Researcher: The target is a thymidylate kinase from an unclassified Caudoviricetes phage, possibly just one domain of it. The site is a helical surface that mixes hydrophobic and polar side chains, and the design is a 63-residue minibinder.

Target sequence: MIILEGPDNSGKSTLGHLLSASLEVPLIHSQRCDTSMAESLGMTSEEMCYTHALNQLNPEMIIRDRTYTISEWVYGNVVRNKSDMGQKLHQQAILNLYYRRYPIIYCRPNNATILRNNGREQMPGVLERHNDIIKAYDQLMEEFRIMGLPVIYYDWQNPGATESILLKVKKHFDEYRRKKVSSMYITGVRE

Starting binder: KPKRFKILEQMAEVALDNEELAEAFVQLIKNLLKTAYKEEIKKILEELAKTNPEAAKIYEEVQ

Backbone model:
């Protein structure tokens, strides 16, 4: 799996479509947790959101547009001052993400590009919220990179940046396919 | 100076309540002790060592 993360207006959607088409790998858009079934499943809303986050971390040959683990940490804290998973379970989700070692492409052009297209007219504090989201992403991605997660900064305005990302993602999926084929031979799985 | 390990510091408190997370967190700390951030990590490890025996052993070894 390859993860795409970044604020709105970061070129993330364009990159996702390009990678999916070029490498013939599904592009999956992550959704927020729907907790409507939590009570019937004997779960708290926080536990259901944690399970939802972990289900998105299953090893698959896909390009995932945002993860609930990363995006809820940023948007939940900035917009709502809390995570839908609660702090404890969300930190557990981050540890699970850490051990997966999925490449994370952080779509991060300069601030002027991100802030240029607000899309939200007349909304009080829209630009301030956008700035806070950028700061939260920058802090989280830098901390992840230092922790040893494979965070790859992508600025679509840089010459050769898209070609460099395509090469890295192709290499990742080629290695993933090779491991899957070896596992099939070991287990005797056919077809 | 901006906090470099905001998430990691918050995780230390949670890792104390869960044995599986404590093991995972200790391994992450061991990896970070091999980096230029060693002194910042020793502070986090010291806090974890108060309640985690494996972290306490690691803390003593790196003092």
């Amino acid at each position: 799996m390859i993860i795409l993360e970044g604020p709105d207006n970061s070129g993330k959607s364009t990159l996702g479509h390009l990678l999916s088409a070029s490498l013939e790998v599904p592009l999956i858009h992550s959704q927020r947790c729907d907790t409507s079934m939590a009570e019937s499943l004997g779960m708290t809303s926080e536990e259901m959101c944690y399970t939802h986050a972990l289900n998105q971390l299953n090893p698959e040959m896909i390009i995932r547009d945002r993860t609930y683990t990363i995006s809820e940490w940023v948007y939940g804290n900035v917009v709502r001052n809390k995570s839908d998973m609660g702090q404890k379970l969300h930190q557990q989700a981050i540890l699970n993400l850490y051990y997966r070692r999925y490449p994370i492409i952080y779509c991060r052009p300069n601030n002027a590009t991100i802030l240029r297209n607000n899309g939200r007219e007349q909304m009080p504090g829209v630009l301030e919220r956008h700035n806070d989201i950028i700061k939260a992403y920058d802090q989280l991605m830098e901390e992840f990179r230092i922790m040893g997660l494979p965070v790859i900064y992508y600025d679509w305005q840089n010459p050769g940046a898209t070609e460099s990302i395509l090469l890295k993602v192709k290499k990742h999926f080629d290695e993933y396919r090779r491991k899957k084929v070896s596992s099939m031979y070991i287990t005797g799985v056919r077809e | 100076k901006p906090k470099r390990f905001k998430i990691l510091e918050q995780m230390a408190e949670v890792a104390l309540d869960n044995e599986e997370l404590a093991e995972a967190f200790v391994q992450l700390i061991k990896n970070l002790l091999k980096t230029a951030y060693k002194e910042e990590i020793k502070k986090i490890l010291e806090e974890l060592a108060k309640t985690n025996p494996e972290a306490a052993k690691i803390y003593e070894e790196v003092q």

Modeller: All the structures and outcomes here are computed, and none is confirmed by experiment. The starting binder has no reliably predicted position on the target.

Researcher: Is L28Y, in the binder's second helix, predicted to make it a worse binder?

Modeller: Yes, it's predicted to bind worse. Tyrosine is bulkier and more polar than leucine, but neither version docks convincingly, so no contact explains the drop.

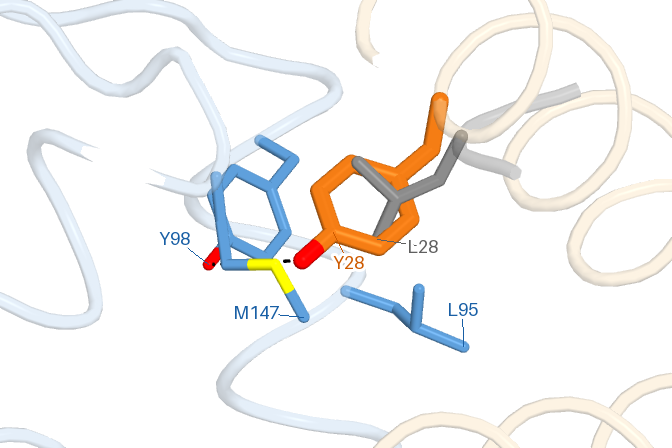
L28Y near target Leu95, Tyr98 and Met147, with the old side chain gray, the new one orange and target residues blue. In every panel, a dashed line is a polar contact in that particular model; a bond that most other predictions lack is treated as absent in the text.

Researcher: Do the predictions have the target held less tightly after E23D, in the same helix?

Modeller: No, about equally tightly. The side chain shortens but keeps its charge, and the placement stays uncertain. We keep the starting design.

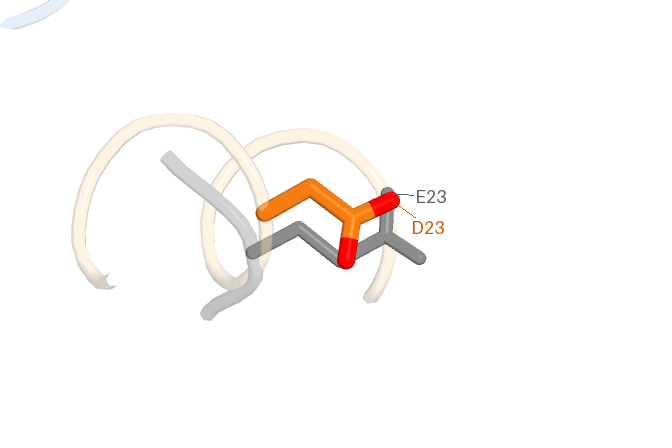
E23D, with no target residue close enough to draw.

Researcher: Would I7E, in the first helix, be a gain or a loss?

Modeller: Neither, as modelled. Ile7 has no dependable contacts to compare, and although the new glutamate rests against target Gln91, that brings no advantage.

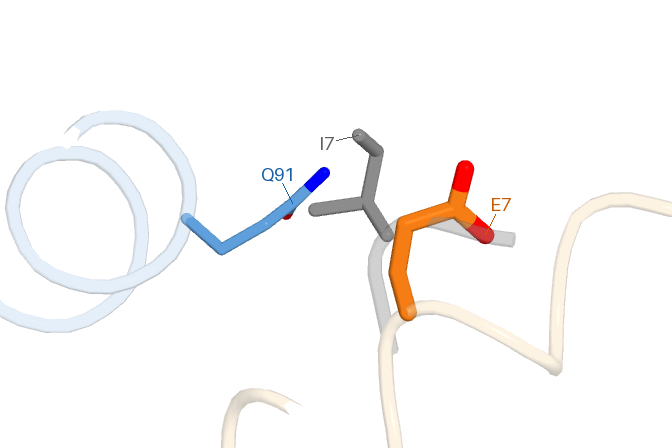
I7E beside target Gln91, with the old binder overlaid on the new pose.

Researcher: How would you rate F5V, in the opening loop: better, worse or a tie?

Modeller: Worse, by prediction. An aromatic ring gives way to a small branched side chain, with no trustworthy interface before or after.

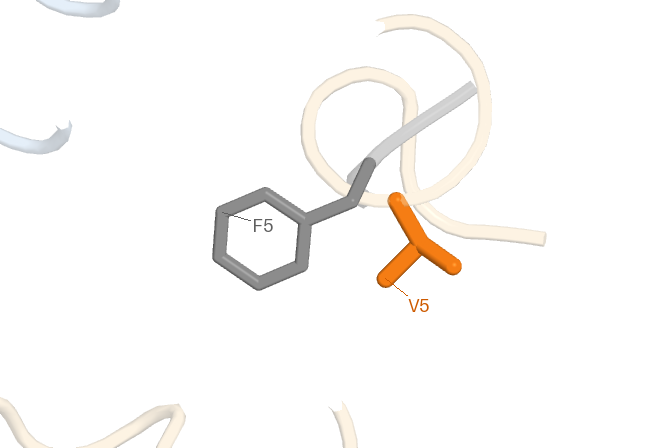
F5V, with the old binder overlaid on the new pose and no target residue in range.

Researcher: Suppose we introduce F5Y. Is binding predicted to drop?

Modeller: Yes, it is, and the docking remains unresolved. Since both losing the ring and adding a hydroxyl hurt, I infer a preference for phenylalanine's large, nonpolar side chain.

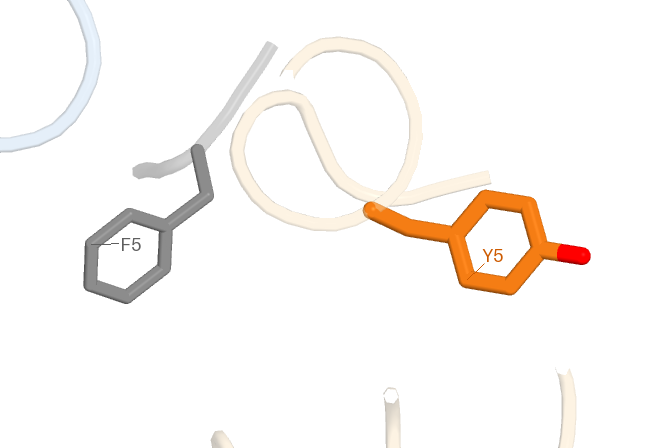
F5Y, with the old binder overlaid on the new pose and no target residue nearby.

Researcher: Does K6Y, in the first helix, give a poorer binder?

Modeller: No, it's expected to bind about the same. Trading a positive charge for an aromatic ring leaves the binder's position undecided.

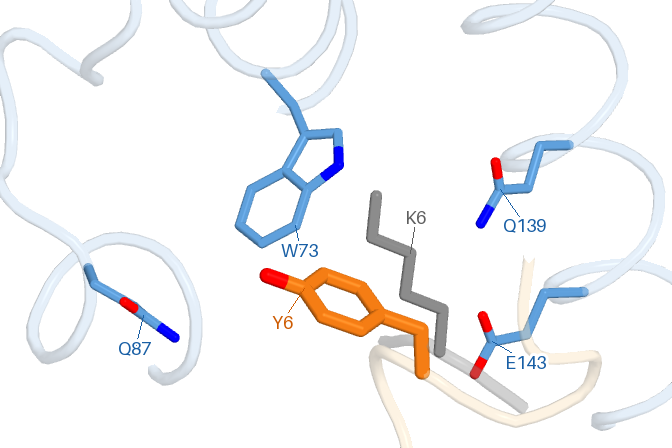
K6Y near target Trp73, Gln87, Gln139 and Glu143.

Researcher: Will the target be bound less tightly after E23V?

Modeller: No, computed binding is about level, again without a settled pose. Neither shortening this acid nor removing it matters much in the starting design.

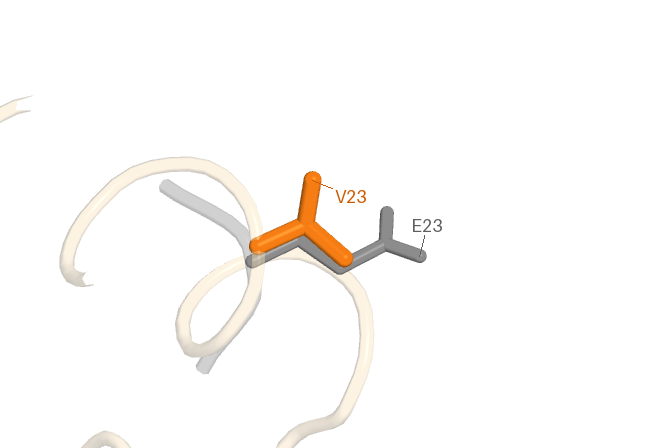
E23V, with no target residue within drawing distance.

Researcher: Is Y37A, in the loop after the second helix, a gain or a loss?

Modeller: A predicted loss. Alanine removes the whole aromatic ring, but both placements are too uncertain to say which contact suffers.

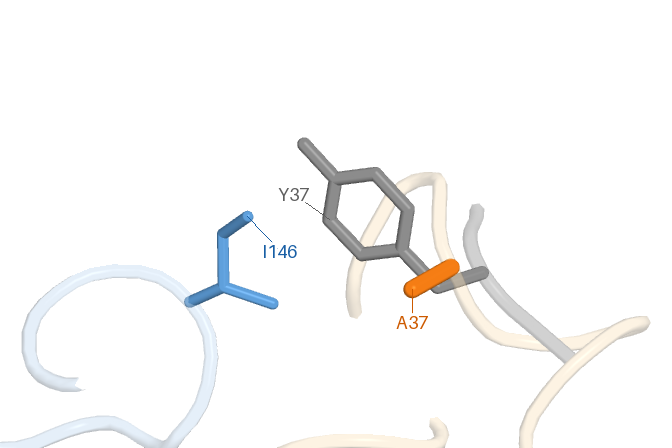
Y37A near target Ile146.

Researcher: Better, worse or a tie for I7V?

Modeller: Far better, in the prediction. Where Ile7 has no defined partners, Val7 nestles against target Trp73, Ile94 and Glu143, and its backbone hydrogen-bonds to Glu143. Valine is one carbon smaller than isoleucine and, unlike glutamate, still hydrophobic, so I infer a snug space suited to a compact nonpolar group. This variant becomes the best design so far.

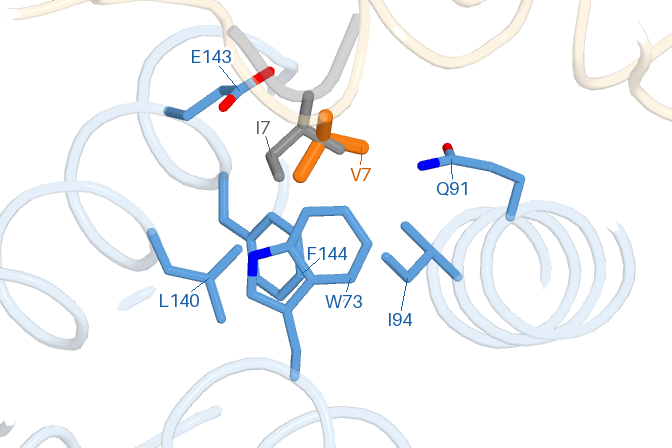
I7V among target Trp73, Gln91, Ile94, Leu140, Glu143 and Phe144.

Researcher: Add F25L to that, in the second helix. Is binding predicted to fall?

Modeller: No, it's predicted to rise. Phe25 lies against target Leu95, whereas Leu25 has no lasting target contact. Elsewhere, binder Leu8 gains packing with Met147, Glu13 hydrogen-bonds to Gln87, and Val14 meets Gln87 too. Binder Asn31 loses its hydrogen bond to Tyr98, and Leu32 leaves Met147. The smaller side chain may let the first helix seat more closely. I7V/F25L is now the best design so far.

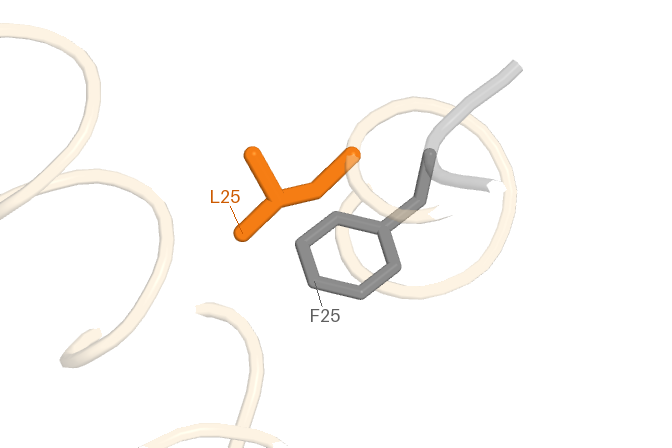
F25L, with the old binder overlaid on the new pose and no target residue close enough to show.

Researcher: Is L21E, also in the second helix, a worse binder than that?

Modeller: Yes, it's predicted to bind far worse. Leu21 sits against target Gln91 and Leu95, while glutamate instead touches Gln92 and hydrogen-bonds to it and Tyr50. Binder Met11 and Ala24 pick up Leu95 and Tyr99 respectively, but Gln10 loses its packing with Gln91 and Glu13 its bond to Gln87. The new hydrogen bonds apparently cannot replace leucine's hydrophobic fit.

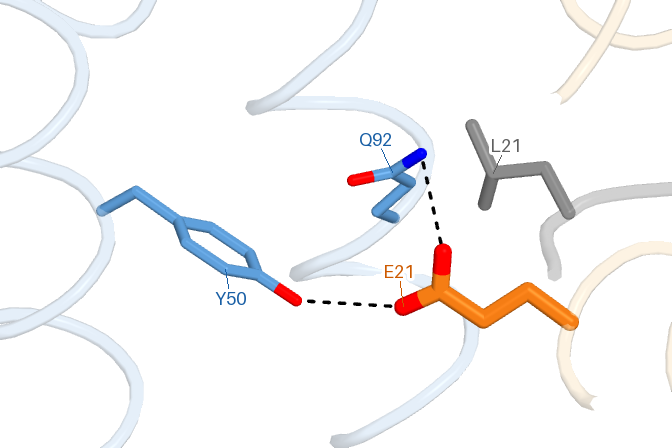
L21E beside target Tyr50 and Gln92, with the old binder overlaid on the new pose.

Researcher: Does Y59K, in the fourth helix, loosen the hold on the target?

Modeller: Yes, the modelled hold is much looser. Neither side chain keeps contact with the target, though binder Arg4 loses its backbone hydrogen bond to Gln139. Tyrosine might support the binder's own fold, but the contacts don't establish that.

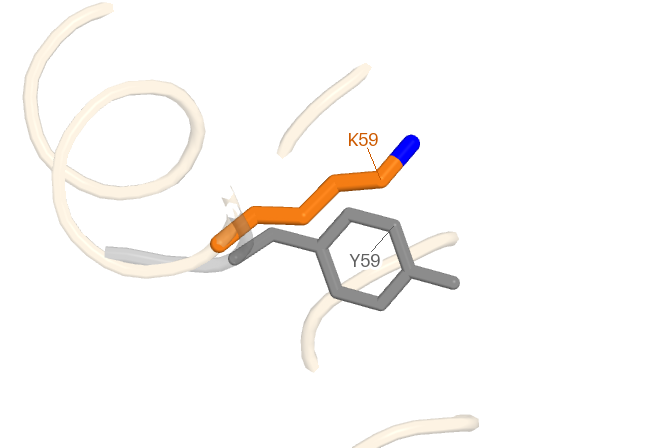
Y59K, with no target residue near enough to draw.

Researcher: Would R4S, in the opening loop, help or hurt?

Modeller: It's predicted to hurt badly. Arg4 lies along target Ile146 and bonds to Gln139 through its backbone. Serine still hydrogen-bonds to Gln139 but loses Ile146, suggesting that arginine's long carbon chain is useful packing material. Binder Val7 also loses a backbone bond to Gln91, and Leu21 its contact with that residue.

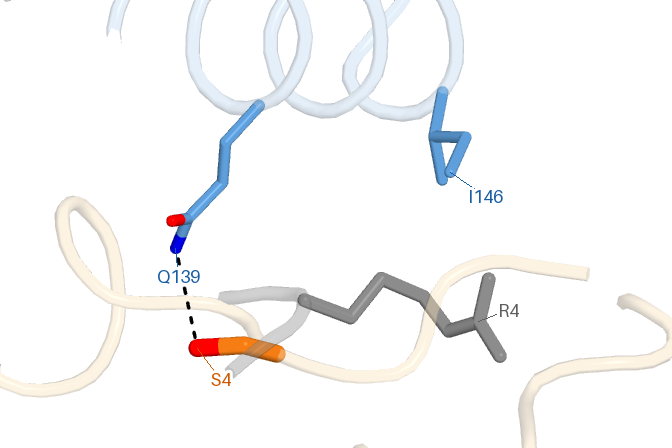
R4S near target Gln139 and Ile146.

Researcher: Where does V14A, in the first helix, fall: better, worse or tied?

Modeller: Predicted far worse. Val14 rests against target Gln87 and Lys88, and with alanine the binder no longer has a dependable placement. Polar residues have carbon stretches too, and valine's two extra methyl groups probably cover them.

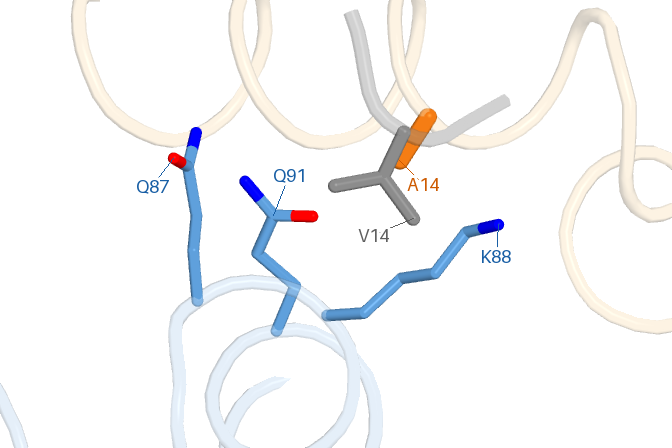
V14A near target Gln87, Lys88 and Gln91.

Researcher: Assume Q63L, at the binder's C-terminus. Is binding predicted to drop?

Modeller: Yes, sharply. Neither residue has a stable target contact, yet three hydrogen bonds disappear: from the backbones of binder Arg4 and Val7 to Gln139 and Gln91, and from Glu13 to Gln87. The contacts don't reveal why this substitution acts at a distance.

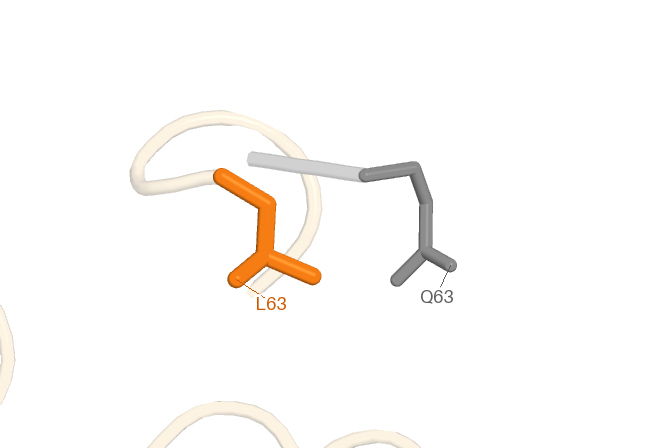
Q63L, with the old binder overlaid on the new pose and no target residue in range.

Researcher: Does L21Q bind worse than the best design so far?

Modeller: Yes, far worse by prediction. Leucine's packing with target Gln91 and Leu95 dwindles to glutamine grazing those two and Gln92. Binder Met11 gains Leu95, but Arg4 and Val7 lose their backbone bonds to Gln139 and Gln91, and Lys6 no longer lies against Gln139. Neutral glutamine suffers as glutamate does, which points to polarity and not just charge.

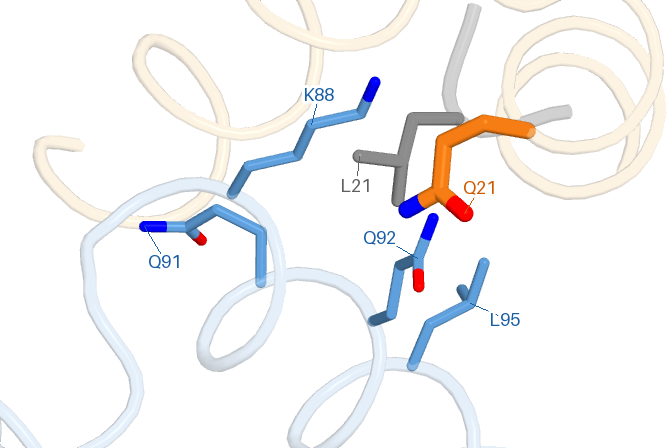
L21Q near target Lys88, Gln91, Gln92 and Leu95.

Researcher: Is the target held less tightly after L28A?

Modeller: Yes, much less tightly in the model. Leu28 spans target Tyr98 and Met147, while alanine reaches only Tyr98. Binder Met11 gains Leu95 and Met147, and Glu13 bonds to Gln91, but the same Arg4, Lys6 and Val7 contacts go as with L21Q. Given tyrosine's result in the starting design, a medium-sized hydrophobic side chain seems to fit best.

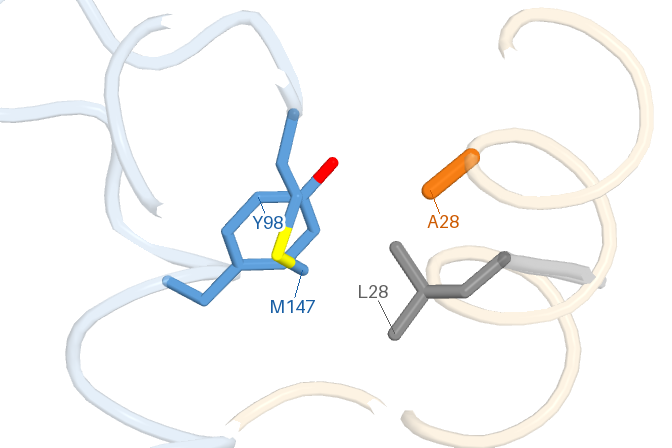
L28A near target Tyr98 and Met147.

Researcher: And K6F, a gain or a loss?

Modeller: A large predicted loss. Phenylalanine keeps the backbone bond to target Glu143 but gives up lysine's packing with Gln139. Binder Met11 gains Ile94, while Gln10 leaves Gln87 and the Arg4 and Val7 backbone bonds to Gln139 and Gln91 go. Flexible lysine may suit this polar edge better than a rigid ring. K6Y's tie comes in a binder without a settled pose, which may have little to lose.

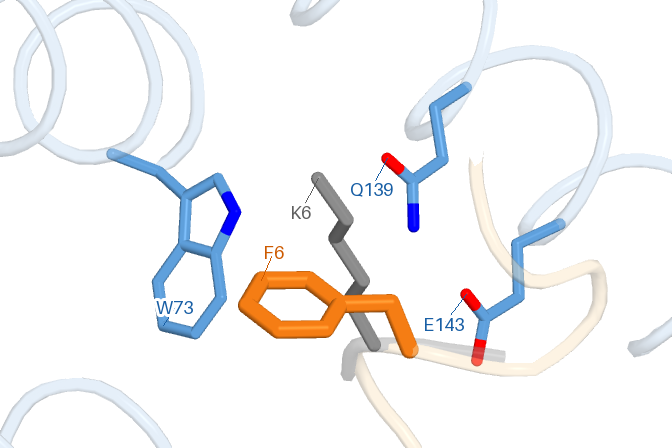
K6F near target Trp73, Gln139 and Glu143.

Researcher: Which design comes out best overall?

Modeller: I7V/F25L, which is predicted to bind far better than the start and has a confidently modelled interface.

Final binder: KPKRFKVLEQMAEVALDNEELAEALVQLIKNLLKTAYKEEIKKILEELAKTNPEAAKIYEEVQ

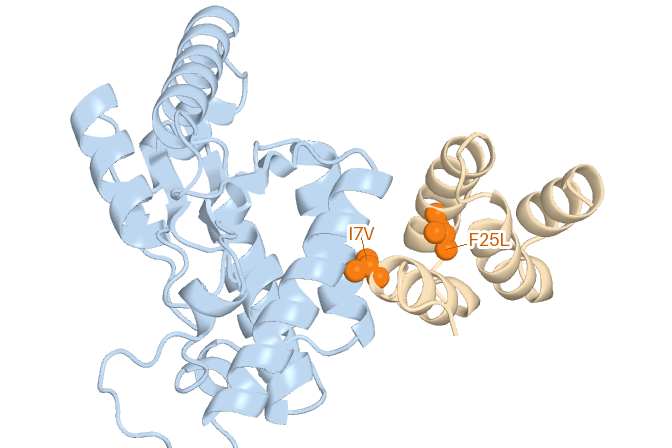
The final complex, with the target pale blue, the binder pale orange and the side chains that differ from the start as orange spheres.

Researcher: So what does this target want from a binder?

Modeller: The predictions favor compact, hydrophobic valine at binder position 7, against target Trp73, Ile94 and Glu143. Around it, the backbone of residues 6 to 8 hydrogen-bonds to Glu143, and Gln10 and Glu13 bond to Gln91 and Gln87. They also favor valine at 14 against Gln87 and Lys88, leucine at 21 against Gln91 and Leu95, and leucine at 28 across Tyr98 and Met147. Long, flexible Arg4 and Lys6 suit the edge by Ile146 and Gln139, and Phe5, Leu32 and Tyr37 help cover Ile146. At 25, leucine is preferred to phenylalanine despite making no steady target contact.

The predictions argue against polar residues at 21, shrinking 4, 14, 28 or 37, tyrosine at 28, valine or tyrosine at 5, and phenylalanine at 6. They also favor keeping Tyr59 and Gln63, since lying outside the interface doesn't make a position safe to change.